# Minibinder variants against a DUF4032 domain-containing protein

The target is a DUF4032 domain-containing protein from a Spirochaetaceae bacterium.

Target sequence: MNTVVEKIDAARTLSKMFAAEHLGFSRPDGWTLLAEHVDVHKYWLSRELDLNVSWDEAVFSWYETVMVPIKRVVDSWEFRSAFPRQSNGDLYLAVSDHWHYLKERNPAVAPEDAARSFVTHFGHGVARWFSRFLLP

Starting binder: MSRFLLKQFRKFRSVLRSSISKEEKLEGLEEIADEVMEYYKNQGFDPESDNSDGIVLKHFFKILLRRIKDLLKK

The predicted pose of the binder on its target:
């Protein structure tokens, strides 16, 4: 569990580490939300390995196993065509949340599969899905 | 993050998850550190830089050093 100060520091660190990715969040708290996804990854990775994985290691693990696969799909012409006005940062958050939802039913779902599912299932409901994801 | 550094992270993970001795793990981590240092030295990269790449590199060395320290503990 992280304090408010630790969450601010984590978001600031992520924004500096990944500035060159040009994610472009629509919300002012986009980096904070992304840092929360890293925290979730750290929790499960620490349980898997039965040791307290450092936050820095969790960032690298999360980037390699979650962000890169999602980015590959989100950067494709098909995905960009389906969501032409949405920033990459907002799409990464939405696809990542969709992936966790799908994993509750099928733990074998890969991040790439979640990205493809996101396009297929939210063609008509994209605004409603983004509304639900971006609002508590 | 560069493709090179991501490959080095995969090596890092592979070394630590393998069923080799502690001494062999330490050797593997040291080799990773040497390869990363040499790669960025040959690029003329300033490891003290405040840009995205410099910050990522600093954090990568933090995970290497932490795991080396953990392996040296009894």
């Amino acid at each position: 569990m992280n304090t408010v100060v630790e969450k601010i520091d984590a978001a600031r660190t992520l924004s500096k580490m990944f500035a060159a990715e040009h994610l472009g969040f629509s919300r002012p708290d986009g980096w904070t939300l992304l840092a929360e996804h890293v925290d979730v990854h750290k929790y499960w990775l620490s349980r898997e390995l039965d040791l307290n994985v450092s936050w820095d290691e969790a960032v690298f693990s999360w980037y390699e196993t979650v962000m890169v696969p999602i980015k590959r799909v989100v950067d494709s012409w098909e995905f960009r065509s389906a969501f032409p006005r949405q920033s990459n940062g907002d799409l990464y958050l939405a696809v990542s949340d969709h992936w966790h939802y799908l994993k509750e039913r099928n733990p074998a779902v890969a991040p790439e599969d979640a990205a493809r599912s996101f396009v297929t299932h939210f063609g008509h409901g994209v605004a409603r899905w983004f509304s639900r994801f971006l609002l508590p | 993050m560069s493709r090179f550094l991501l490959k080095q992270f995969r090596k890092f993970r592979s070394v630590l998850r393998s069923s080799i001795s502690k001494e062999e793990k330490l050797e593997g981590l040291e080799e990773i550190a040497d390869e990363v240092m040499e790669y960025y030295k040959n690029q003329g990269f300033d490891p003290e830089s405040d840009n995205s790449d410099g910050i990522v590199l600093k954090h990568f060395f933090k995970i290497l050093l932490r795991r080396i320290k953990d392996l040296l503990k009894k």

All structures and binding outcomes here are computed predictions, and none has been measured.

## The binder's first and third helices

Honestly, the S52A/F60L variant looks like a large step backward in predicted binding. In the starting design, helix 3 uses S52 to hydrogen-bond to the target's M17 backbone and F60 to contact the target's own F60. Alanine lacks the hydroxyl and leucine the ring. Either loss could matter, but the variant has no reliable placement to inspect.

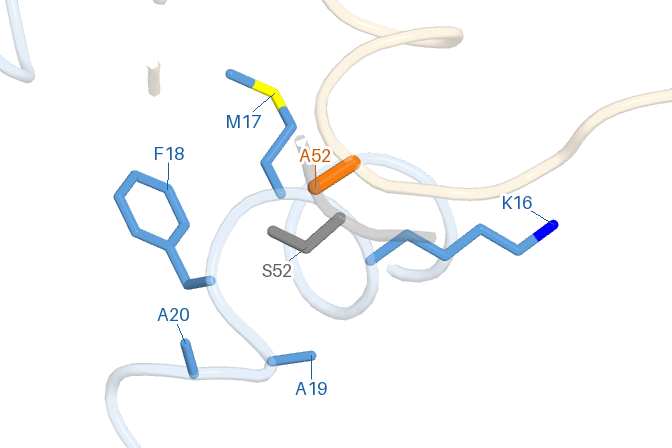
S52A near target K16, M17 and F18, with the old side chain gray, the new one orange and target residues blue. Each close-up shows one of several predicted models, with close polar atoms joined by dashes; the text follows the consensus of the predictions, so the two can differ.

F9R with K62M appears strongly detrimental to predicted binding. F9, in helix 1, lies against target F60, S61 and E64, while K62, in helix 3, forms a salt bridge with target D56. The variant puts a charge beside an aromatic ring and removes that bridge, though its uncertain position leaves the cause open.

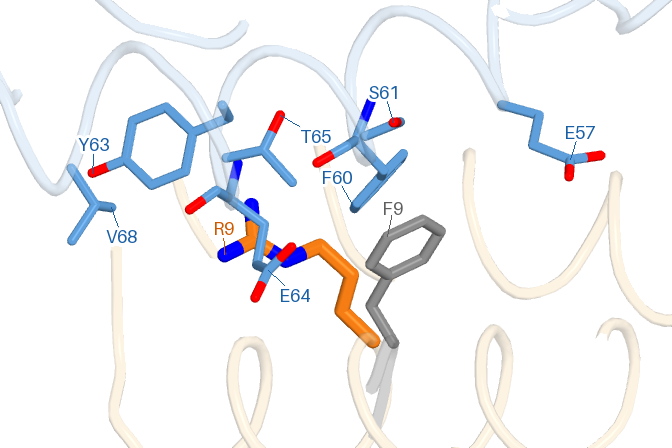
F9R, overlaid on the parent's pose, near target F60, S61 and E64.

If F9S and R17V are made, the binder is expected to bind about equally well, so the parent stays. S9 retains only the contact with target F60. In helix 1, V17 settles against target L49, which R17 only grazed. Elsewhere, binder M1 and S52 lose hydrogen bonds while R66 and R67 gain them. The F9 ring seems dispensable here, perhaps because gains offset losses.

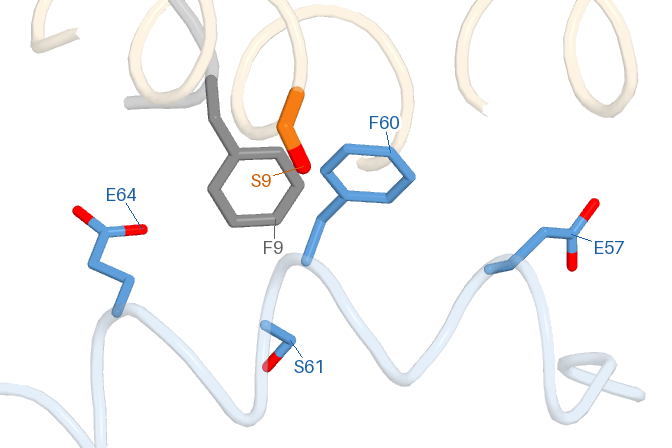
F9S beside target F60, S61 and E64.

Set against the parent, R10F/K62Y is predicted to bind far more weakly. Binder R10, in helix 1, pairs with target E64, as K62 does with target D56. Neither aromatic replacement can form a salt bridge, which may suit this acidic surface poorly. The variant's new contacts cannot be resolved.

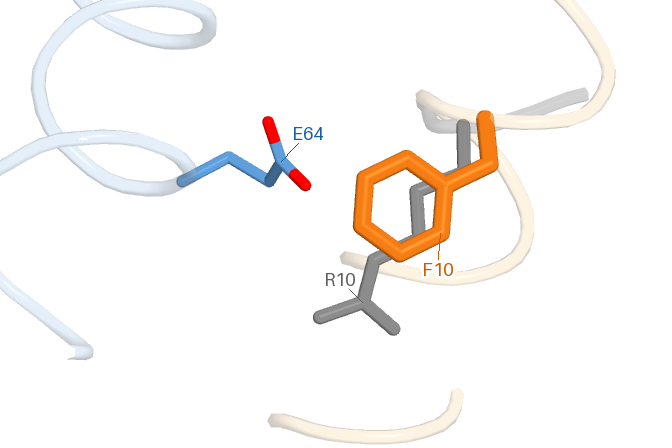
R10F, overlaid on the parent's pose, near target E64.

The V56I/F60W variant looks like a major setback in the predictions. Both positions in helix 3 touch target F60, and V56 also meets target M17. Enlarging both side chains may crowd this hydrophobic patch, although no trustworthy arrangement emerges to show it.

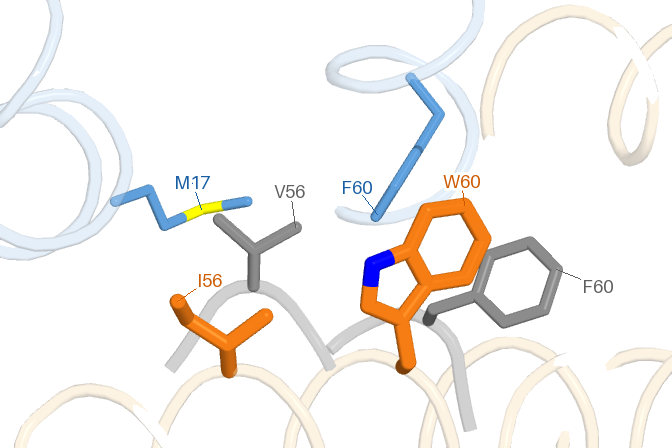
V56I and F60W, overlaid on the parent's pose, near target M17 and F60.

F9W with R67K appears very harmful to modelled binding, with no clear docking position. Tryptophan needs more room than F9 beside target F60 and S61. Lysine keeps the charge that R67, in helix 3, offers target E57, but has less reach. Either could be responsible.

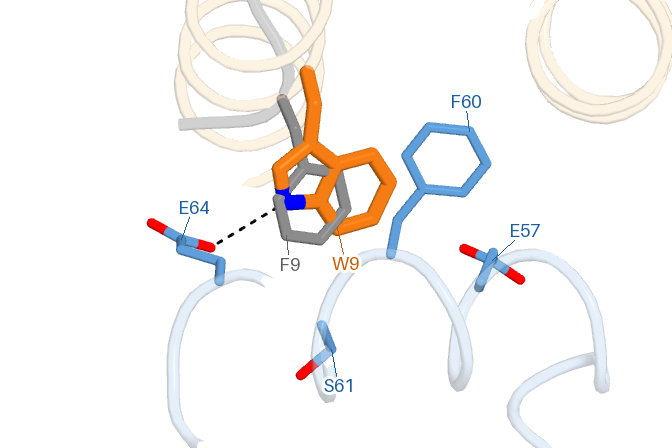
F9W near target E57, F60, S61 and E64.

## Around target M17 and F60

With S52E and I55W, the binder is expected to bind much worse. Glutamate cannot donate a hydrogen bond as S52 can at the target's M17 backbone. Tryptophan adds considerable bulk where I55, also in helix 3, rests against target K16 and M17. A poor fit is plausible, but the complex is too uncertain to confirm it.

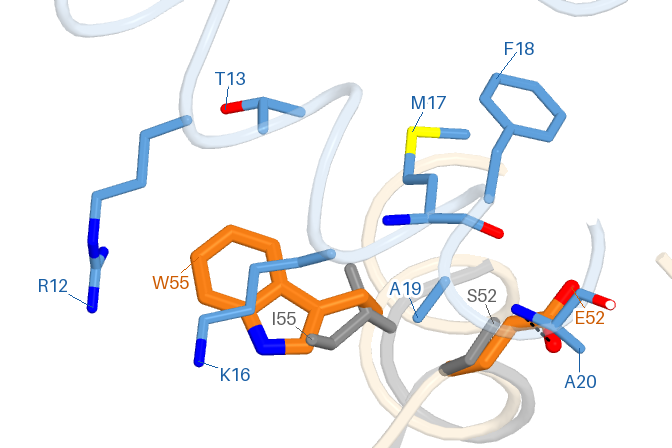
S52E and I55W near target T13, K16 and M17.

Compared with the parent, L6V/S52N is predicted to bind far more weakly and finds no dependable position. Valine shortens the helix 1 side chain that touches target Y63 and E64. Asparagine can still donate a hydrogen bond, but may not match serine's geometry at target M17.

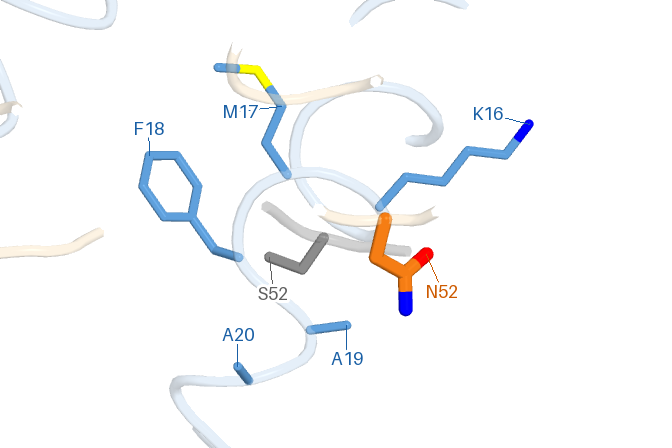
S52N, overlaid on the parent's pose, near target K16, M17 and F18.

The L5V/D70Q variant looks like an improvement in predicted binding and becomes the parent. In helix 1, L5 only brushes target F60, whereas V5 sits against it, and binder H59 now reaches that ring too. The smaller side chain may let the helices seat more closely. Position 70 has no lasting target contact before or after, but removing its negative charge could also help against an acidic surface.

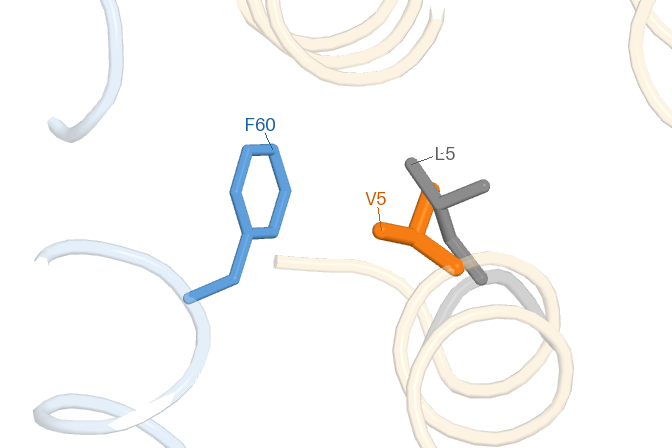
L5V beside target F60.

## The acidic surface and its neighbors

F12L with K62R appears strongly detrimental to computed binding. F12, in helix 1, lies against target E57, and leucine offers less surface there. Arginine preserves the charge facing target D56 but changes its shape. With no credible placement for the variant, the loss remains unexplained.

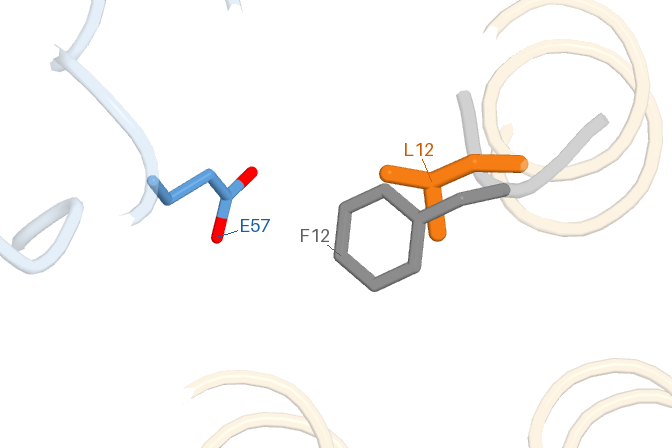
F12L, overlaid on the parent's pose, near target E57.

If L6M and F60I are made, the binder is expected to bind far worse. Yet M6 still touches target Y63 and E64, and I60 still meets target F60. Binder D50 gains a salt bridge with target K16, while binder F9 loses contact with target E64. These small shifts do not explain the drop, though losing the aromatic pairing at position 60 may contribute.

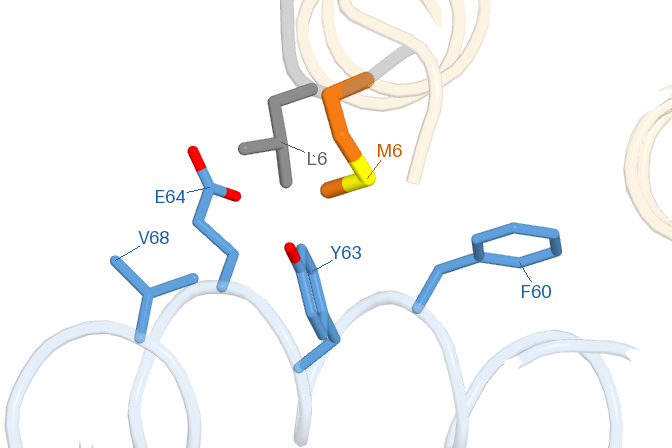
L6M beside target F60, Y63, E64 and V68.

Relative to the parent, H59R/R66K is predicted to bind much more weakly. H59, in helix 3, nestles among target T13, M17, D56 and F60 and hydrogen-bonds to D56. Further along, R66 touches target S54 and bonds to the target's N52 backbone. Arginine may be too long for the histidine's niche, but the variant's contacts are unresolved.

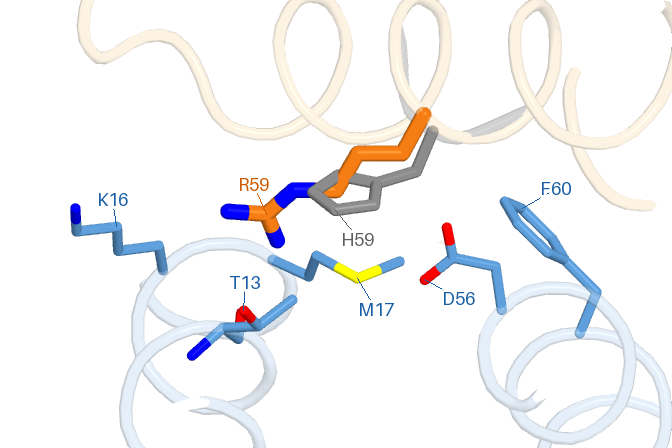
H59R, overlaid on the parent's pose, near target T13, M17, D56 and F60.

Honestly, F9E/H59I looks like a large step backward in the modelling, which cannot place it reliably. Glutamate at position 9 brings a negative charge near target E64, and isoleucine cannot replace the hydrogen bond from H59 to target D56. Both could be unfavorable.

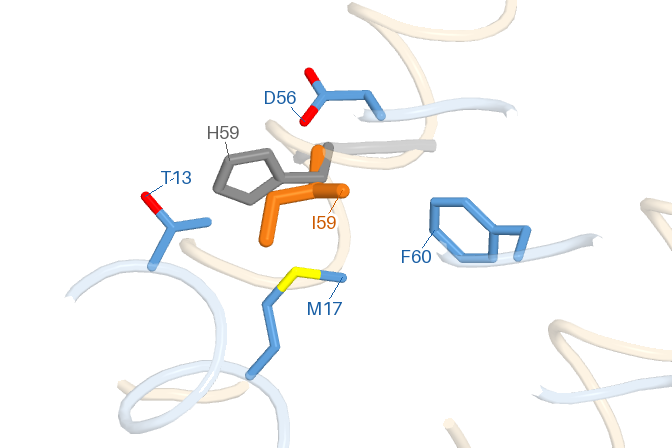
H59I, overlaid on the parent's pose, near target M17, D56 and F60.

F60L with R66N appears very damaging to predicted binding, again without a settled position. Leucine removes the ring facing target F60, and the shorter asparagine may fall short of target N52 and S54. F60L has now fared badly with different partners, which casts suspicion on it without isolating it.

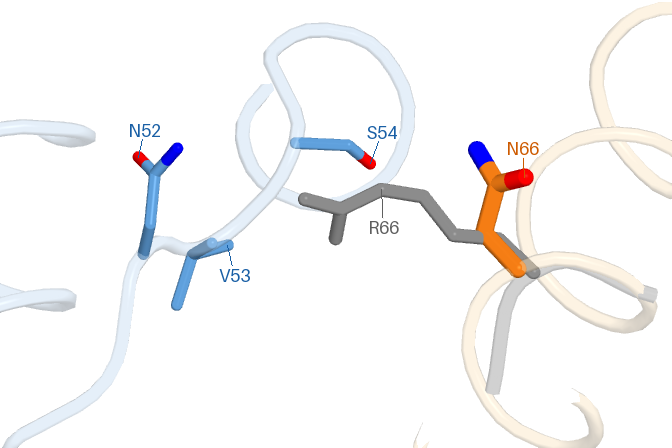
R66N, overlaid on the parent's pose, near target N52, V53 and S54.

Making V5I and H59K is expected to leave the binder much weaker. Isoleucine adds bulk where V5 meets target F60. Lysine could pair with target D56, but lacks the flat ring that H59 fits against target M17 and F60. The variant's placement is too doubtful to separate these possibilities.

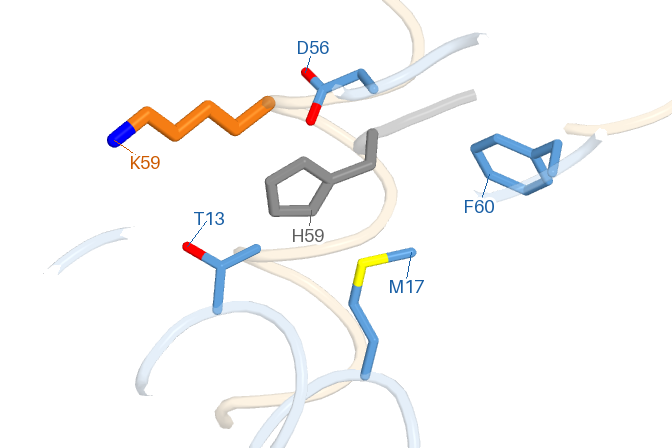
H59K, overlaid on the parent's pose, near target M17, D56 and F60.

## The edges of the interface

Against the parent, F9I/R17W is predicted to bind far more weakly. R17 only skims the target, whereas W17 spreads across target L45, L49, L51, V53, E57 and S61. However, I9 no longer reaches target S61, binder M1 and V5 lose target F60, and binder L6 trades target E64 for V68. The bulky tryptophan may gain its patch by shifting helix 1 away from the central ring.

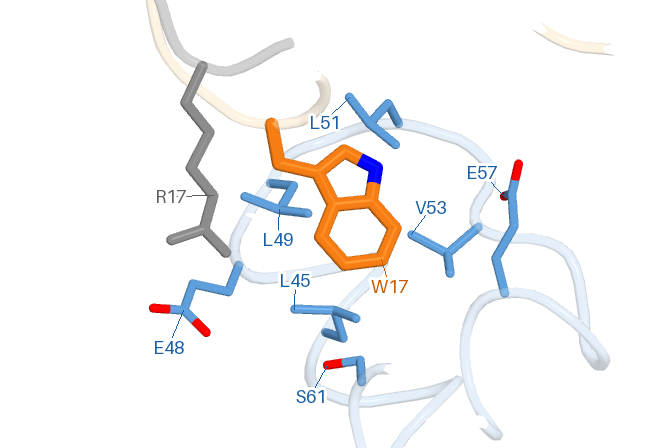
R17W beside target L45, L49, L51, V53, E57 and S61.

The F9G/I63L variant looks like a severe setback in predicted binding and yields no convincing complex. Glycine removes the side chain facing target F60 and may loosen helix 1. Leucine alters the branching in helix 3, where I63 fits against target D56, E57 and F60. Their effects cannot be separated.

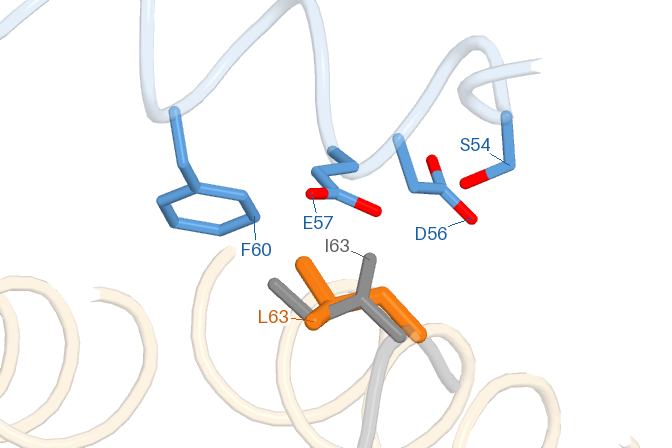
I63L near target D56, E57 and F60.

L6R with K62L appears beneficial to predicted binding, and this variant becomes the parent. R6 keeps the contact with target Y63, reaches target V68 and forms a salt bridge with target E64, which binder R13 gives up. Arginine probably suits this spot by combining a long nonpolar stem with a charged tip. L62 hardly meets target D56, but binder R66 takes over that salt bridge, releasing the target's N52 backbone. Binder I63 loses target F60. Neither change alone can be credited, but the K62 bridge is evidently replaceable.

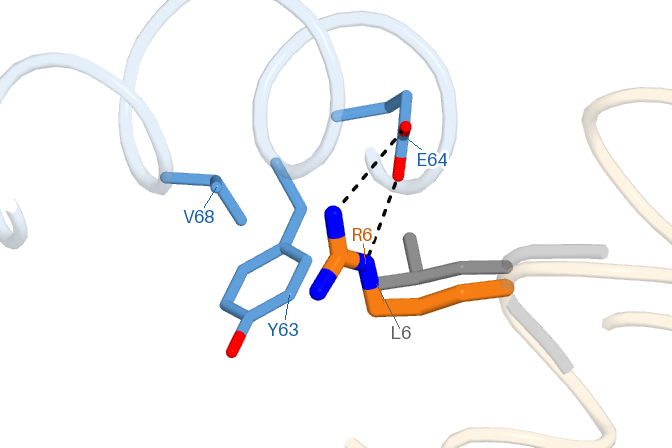
L6R beside target Y63, E64 and V68.

If F12Y and I63V are made, the binder is expected to bind about equally well, so neither is kept. Y12 keeps the contact with target E57 and adds a hydrogen bond to it. V63 keeps target D56 and E57 and regains target F60. These added contacts bring no clear predicted benefit, perhaps because an exposed hydrogen bond competes with water.

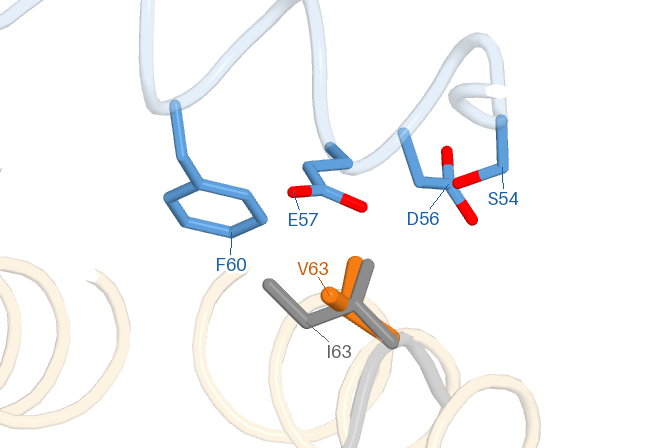
I63V beside target D56, E57 and F60.

## The whole interface

The best design carries L5V, L6R, K62L and D70Q. It is predicted to bind far better than the starting binder, and its interface is modelled with confidence.

Final binder: MSRFVRKQFRKFRSVLRSSISKEEKLEGLEEIADEVMEYYKNQGFDPESDNSDGIVLKHFFLILLRRIKQLLKK

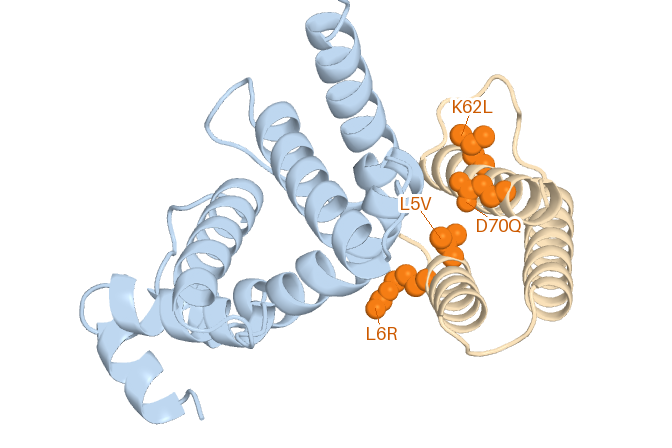
The final complex, with the target pale blue, the binder pale orange and side chains that differ from the start as orange spheres.

The predictions favor close hydrophobic cover of target F60, supplied by binder M1, V5, F9, V56, H59 and F60. They lean toward a compact residue at binder position 5, an aromatic of phenylalanine's size at 60, and histidine at 59, which both touches target M17 and hydrogen-bonds to target D56. Position 9 accepts serine alongside R17V, although every other replacement there comes in a much poorer variant. Position 12 tolerates tyrosine when 63 is valine.

Around this center, the predictions favor arginines facing the target's acids: R6 and R10 at target E64, R17 at target E48, R66 at target D56 and R67 at target E57. Position 62 needs no charge in the final design, where R66 serves target D56.

They disfavor variants that replace binder H59, F60 or S52, although the S52 hydrogen bond is absent from the final model. Added bulk near target M17 and F60 also looks risky, as do peripheral contacts gained at the center's expense. Because every variant combines changes, these preferences are inferences about individual positions.